# Mutations in a minibinder against 4a-hydroxytetrahydrobiopterin dehydratase

The target is 4a-hydroxytetrahydrobiopterin dehydratase from Poaceae.

Target sequence: MEGRTLLRDQAAPSASAPTGRSASQATGDEAAAKVELSKRSCVSCNSKDLQAMSEDSAKTLLEQVAGWEMKNEGGILKLHRAWKVKNFAKGLEFFQLVAAVAEEEGHHPDLHLVGWNNVKIDVWTHSVSGLTDNDFILAAKINELKLGELLSKKKATAQE

Starting binder sequence: EEEVEEELEEEEDDIGDENFAFRLMKRLFYFLRRKLRKRRRRKGSNRFRMTLRRRGNKLHLRVKRSNGESIDITASI

Computed backbone of the complex, before any changes:
Amino acid sequence: MEGRTLLRDQAAPSASAPTGRSASQATGDEAAAKVELSKRSCVSCNSKDLQAMSEDSAKTLLEQVAGWEMKNEGGILKLHRAWKVKNFAKGLEFFQLVAAVAEEEGHHPDLHLVGWNNVKIDVWTHSVSGLTDNDFILAAKINELKLGELLSKKKATAQE
Amino acid sequence: EEEVEEELEEEEDDIGDENFAFRLMKRLFYFLRRKLRKRRRRKGSNRFRMTLRRRGNKLHLRVKRSNGESIDITASI
């Protein structure tokens, strides 16, 4: 059992699954190895290991970042999410929070404020013209931001 | 190396909501500049260059660091 368990864990998720469980699994199995994307760090500087992931791999990781969708623009896969903020100033405040995360991670999104109160964020890796683990890590960290008072009331809670 | 390049473009015919949006983007520009200057002083981090440009109804704030990384913030009004 134990030997099969170890072989099972290392075999199944290697394709595109959440690589974030790599080093942190002290107790070892699937539940303990599940390192959330928001707790991982981006690998940005040396890019020698950065390659655009396949669409299938991206779809698997997309399940871990609620509210984000994958879009294809000119053959480039990107993560996209939109929010409605209370006003323009709150949208810029949102961007201040995102910029702080991006600077700490060394990985940066494209930030758009359209029509005064529509925030749109695209995350992708320019050097590979596509998606990498870093994009999903950043999206997950953005999801951890406390945005409640910045967003329009229909977003503040699930109740609408 | 401590070089901070700032470039601001303003549209002289802007009145009302468009002036308001540009004014807020300038506040974000200066806010980010102050945070980035504090980091450089404390750690001697990479140089950075910031620009805020307006082309028609679009505003683009960019922070470029000497290591090639950038932050791009766009507003369409």

All structures and binding effects described here are computed, not measured.

Variant 1. S76E changes a serine in binder strand 4 that rests on target V114 and forms backbone hydrogen bonds with target L113 and G115. According to the prediction, this variant binds better than the starting design, and it becomes the baseline. E76 keeps only the L113 bond in this model, and binder M25 loses target F88, so the contacts do not explain the gain.

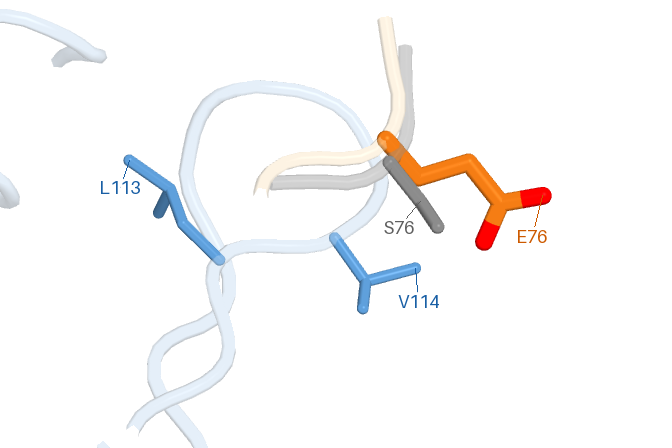
S76E with target L113 and V114, showing the old side chain in gray, the new one in orange and target residues in blue. Throughout, dashed lines are the polar contacts of just the one model drawn; the text goes by what most predictions agree on, which may be fewer bonds.

Variant 2. K35L replaces a lysine in binder helix 1 that has no steady target contact. The mutation is computed to enhance affinity and is carried forward. L35 packs against target A99 and E103, while binder L28 gains target F95 and binder L36 loses E103. Leucine probably suits the nonpolar surface formed by alanine and the stem of glutamate.

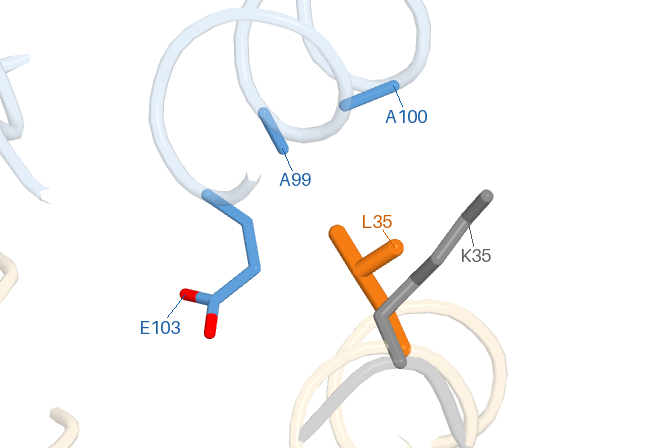
K35L with target A99, A100 and E103, the old binder overlaid on the new pose.

Variant 3. I73W enlarges a binder strand 4 residue that sits against target F95 and L111. With this mutation, binding is expected to go down, so I73 stays. W73 touches target A99 and L111 and hydrogen-bonds to the backbone of target P109, but it leaves F95, and binder D72 loses its backbone bond to L111. The bulky ring seems to disturb the pairing of the strands.

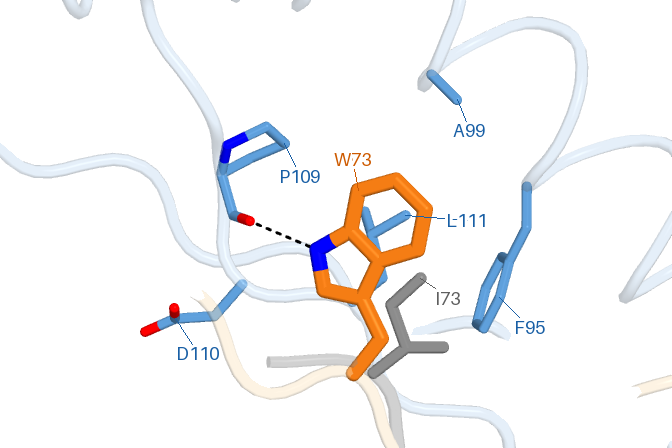
I73W with target F95, A99, P109, D110 and L111.

Variant 4. A21G+R41M alters a binder helix 1 alanine lying against target F88 and W116, and a loop arginine with no steady contact. Predicted binding is impaired, and neither mutation is kept. G21 only grazes F88, M41 finds no partner, and binder I77 loses W116. Losing the methyl group may loosen the aromatic packing, though this pair alone cannot assign the cause.

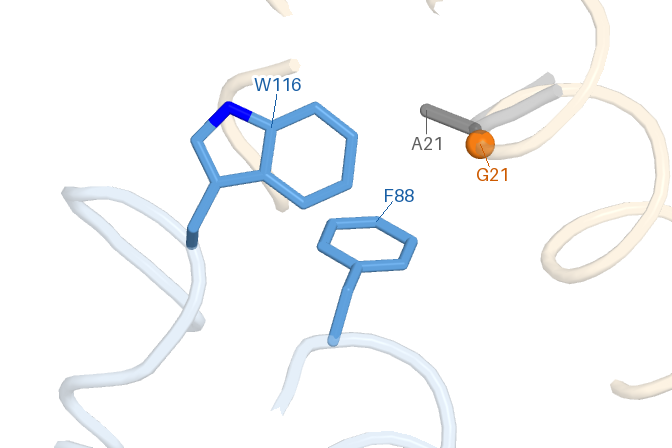
A21G with target F88 and W116.

Variant 5. L35D+A75G changes the binder leucine that covers target A99 and E103, and the strand 4 alanine that touches target F88. The computed effect on binding is strongly unfavorable, and the baseline stands. No reliable pose emerges, so the new contacts are unknown. Aspartate could repel E103 and glycine could slacken the strand, but their effects are not separated.

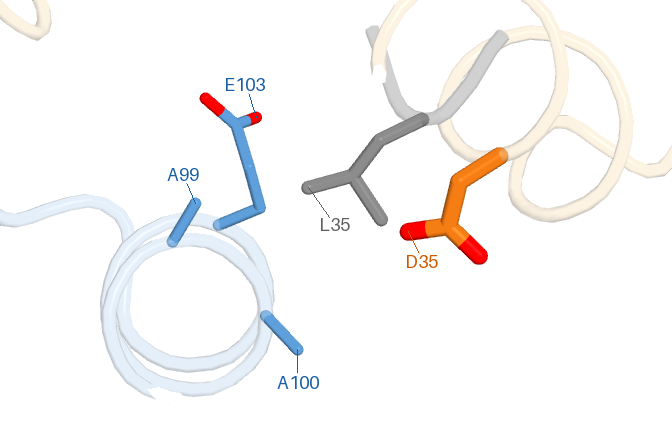
L35D with target A99, A100 and E103.

Variant 6. D72Y replaces a binder strand 4 aspartate that lies near the like charge of target D110 and pairs with the backbone of target L111. The variant is predicted to bind about as well as the baseline and is not kept. Y72 retains the backbone bond and leans on target H112. Binder E76 gains target V114 but loses a G115 backbone bond present in the baseline model, and binder I77 loses target W116. These losses may offset the relief of repulsion.

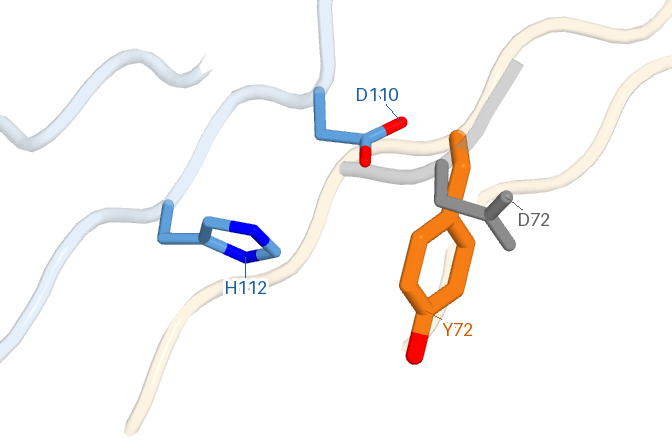
D72Y with target D110 and H112.

Variant 7. A21S adds a hydroxyl to the binder alanine that touches target F88 and W116. It is modelled as an affinity-reducing change, so A21 stays. S21 keeps F88 but loses W116. Together with the glycine variant, this suggests that the aromatic patch prefers a small nonpolar side chain here.

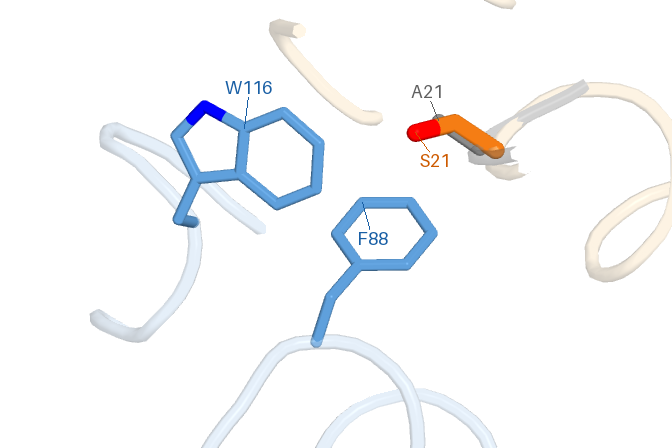
A21S with target F88 and W116.

Variant 8. R41M, now alone, changes the binder loop arginine that lacks a steady partner. Binding is expected to stay roughly flat, and the baseline is unchanged. The pose shifts, but M41 makes no lasting contact. This points to A21G as the likely cause of the loss in variant 4.

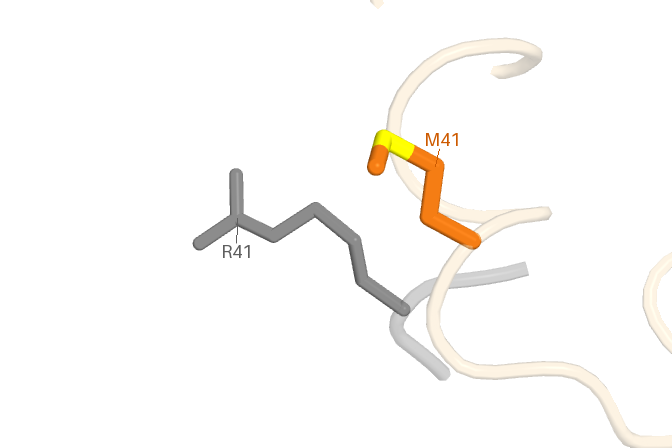
R41M, the old binder overlaid on the new pose, with no target residue near enough to draw.

Variant 9. L24I+R39M changes a binder helix 1 leucine resting on target F88 and A89, and a loop arginine that brushes target E103. Modelled binding is severely impaired, and both are dropped. I24 trades A89 for target L92, M39 lies against target E103 and E104, and binder R42 gains a salt bridge to E104. Such added contacts do not explain the drop. A beta-branched residue in a helix or the loss of a positive charge near glutamates could contribute, but neither is isolated.

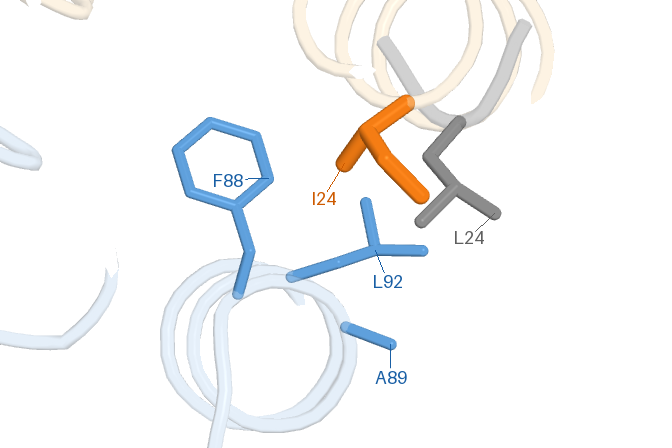
L24I with target F88, A89 and L92.

Variant 10. L35Y+L36V changes adjacent binder helix leucines, the first covering target A99 and E103, the second just reaching E103. The predicted effect on binding is unfavorable, so both leucines stay. Y35 keeps E103 but moves from A99 to target A100, hydrogen-bonding to its backbone, while V36 remains marginal. Tyrosine may fit less well than leucine, or valine may weaken the helix.

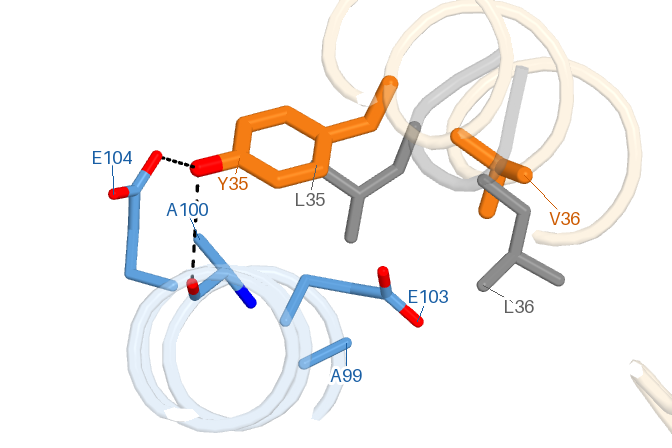
L35Y+L36V with target A99, A100, E103 and E104.

Variant 11. R41Y puts an aromatic ring in place of the binder loop arginine, which has no stable hold on the target. According to the prediction, it binds much like the baseline, and R41 stays. Like methionine, tyrosine finds no steady partner, probably because this position lies outside the interface.

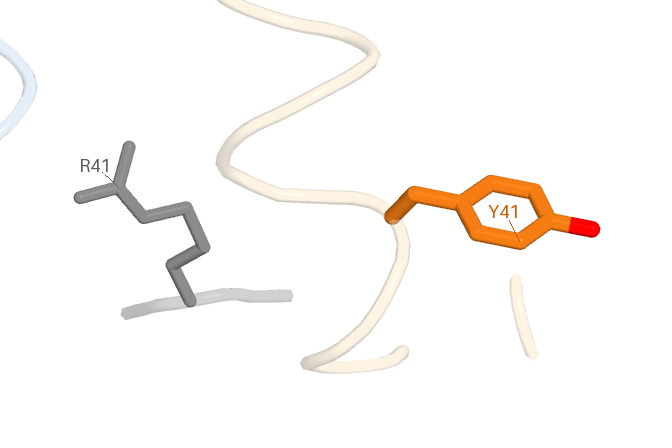
R41Y, the old binder overlaid on the new pose, with no target residue near enough to draw.

Variant 12. D72N turns the binder aspartate beside target D110, backbone-paired with target L111, into an amide. The change is computed to enhance affinity and joins the baseline. N72 keeps the pairing and hydrogen-bonds to D110, and binder L36 regains target E103. Tyrosine also removes the charge but brings no gain, so the benefit probably lies in replacing repulsion with a hydrogen bond.

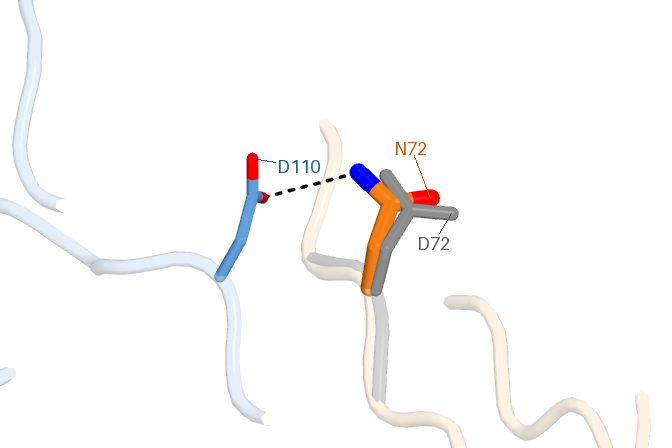
D72N with target D110.

Variant 13. R65K+I77L changes a binder strand 3 arginine salt-bridged to target E103, and the terminal isoleucine, which touches target F88 and W116 and hydrogen-bonds to W116 through its backbone. Binding is expected to go up, and both mutations are carried forward. K65 keeps the salt bridge, and L77 keeps both aromatic contacts without the hydrogen bond. The contacts do not explain the gain, and neither mutation can be credited alone.

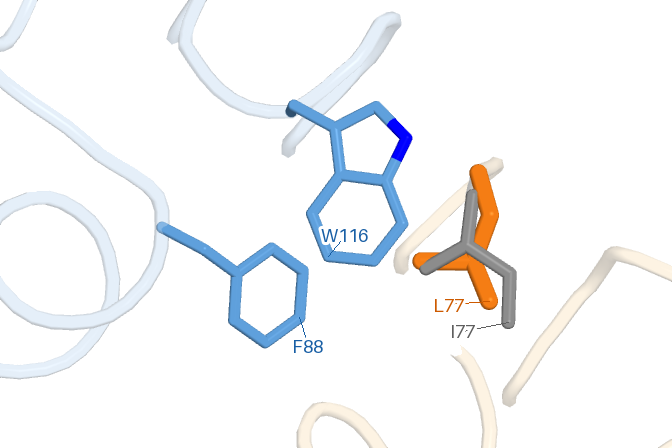
I77L with target F88 and W116.

Variant 14. A75L enlarges the binder strand 4 alanine facing target F88. Predicted binding is greatly impaired, so A75 stays. L75 reaches target L113 as well as F88, but binder M25 loses target L92, binder L35 loses target A100, and binder T74 loses a hydrogen bond to target H112. These scattered losses suggest that the larger side chain wedges the surfaces apart.

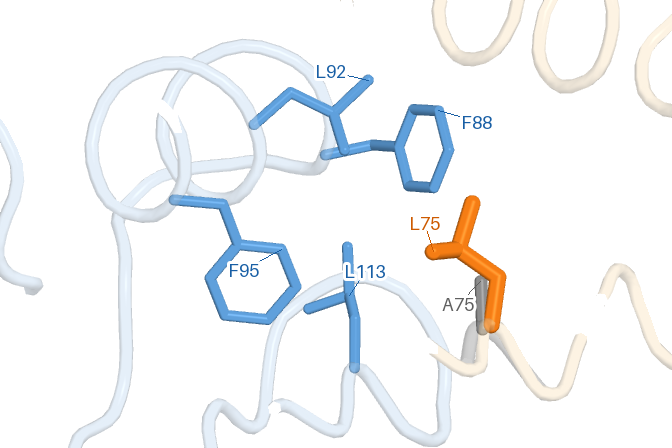
A75L with target F88, L92, F95 and L113.

Variant 15. L24M replaces the binder helix leucine lying on target F88 and A89. The computed effect on binding is essentially null, and L24 stays. M24 holds the same partners, while binder F20 gains F88 and binder M25 loses it. Flexible methionine apparently does the same job as leucine.

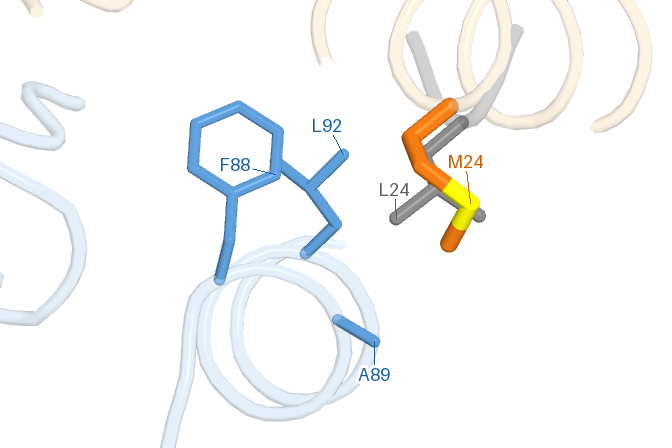
L24M with target F88, A89 and L92.

Variant 16. I71M changes a binder strand 4 isoleucine that rests against target H108. The variant is predicted to bind about as well as the baseline and is not kept. M71 adds target A99 and P109, and binder E69 gains hydrogen bonding to H108, but binder M25 and L35 lose target F88 and A100, respectively. The gains and losses may cancel.

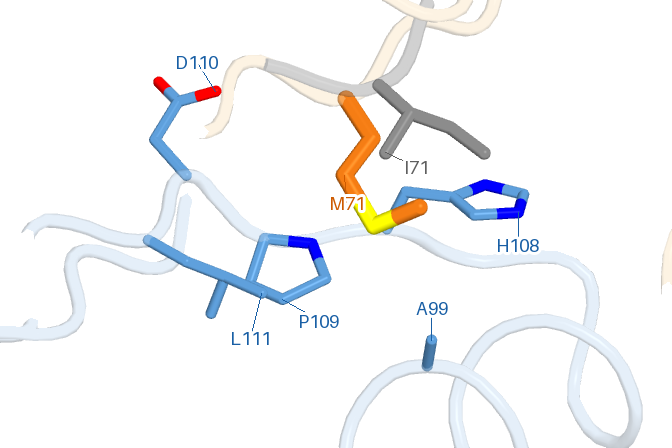
I71M with target A99, H108, P109, D110 and L111.

The best design is variant 13, which carries K35L+R65K+D72N+S76E+I77L. It is predicted to bind far better than the starting design, and its interface is modelled with confidence.

Final binder sequence: EEEVEEELEEEEDDIGDENFAFRLMKRLFYFLRRLLRKRRRRKGSNRFRMTLRRRGNKLHLRVKKSNGESINITAEL

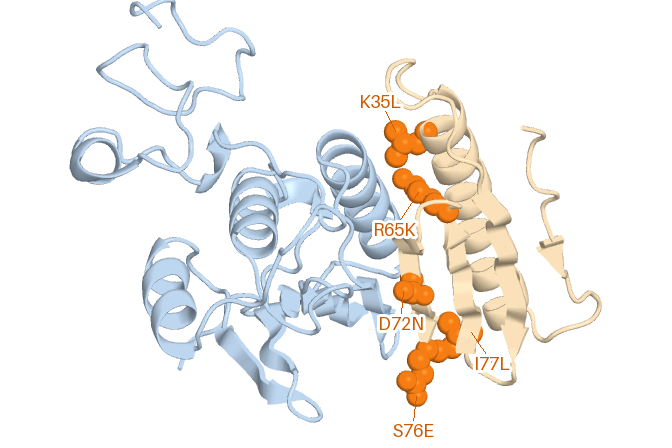
The final complex, with the target in pale blue, the binder in pale orange and side chains that differ from the start as orange spheres.

The predictions favor a binder whose strand 4 pairs with the backbone of target L111, L113 and G115 through positions 72, 74 and 76. Along that strand they favor a neutral hydrogen-bond donor, N72, opposite target D110, a medium aliphatic I73 against target F95 and L111, and a small A75 against target F88. Binder E76 and the K65/L77 pair are also favored, for unclear reasons, with K65 supplying a positive charge to target E103.

On binder helix 1, the predictions favor nonpolar side chains: alanine at 21 against target F88 and W116, leucine or methionine at 24, and leucine at 35 over target A99, A100 and E103. Binder M25, L28 and F31, which are not varied, cover target L92, F95 and Q96, while binder position 41 appears indifferent. The models argue against extra bulk at binder 73 or 75 and against serine or glycine at 21. They also disfavor L35D+A75G, L35Y+L36V and L24I+R39M, though only as pairs.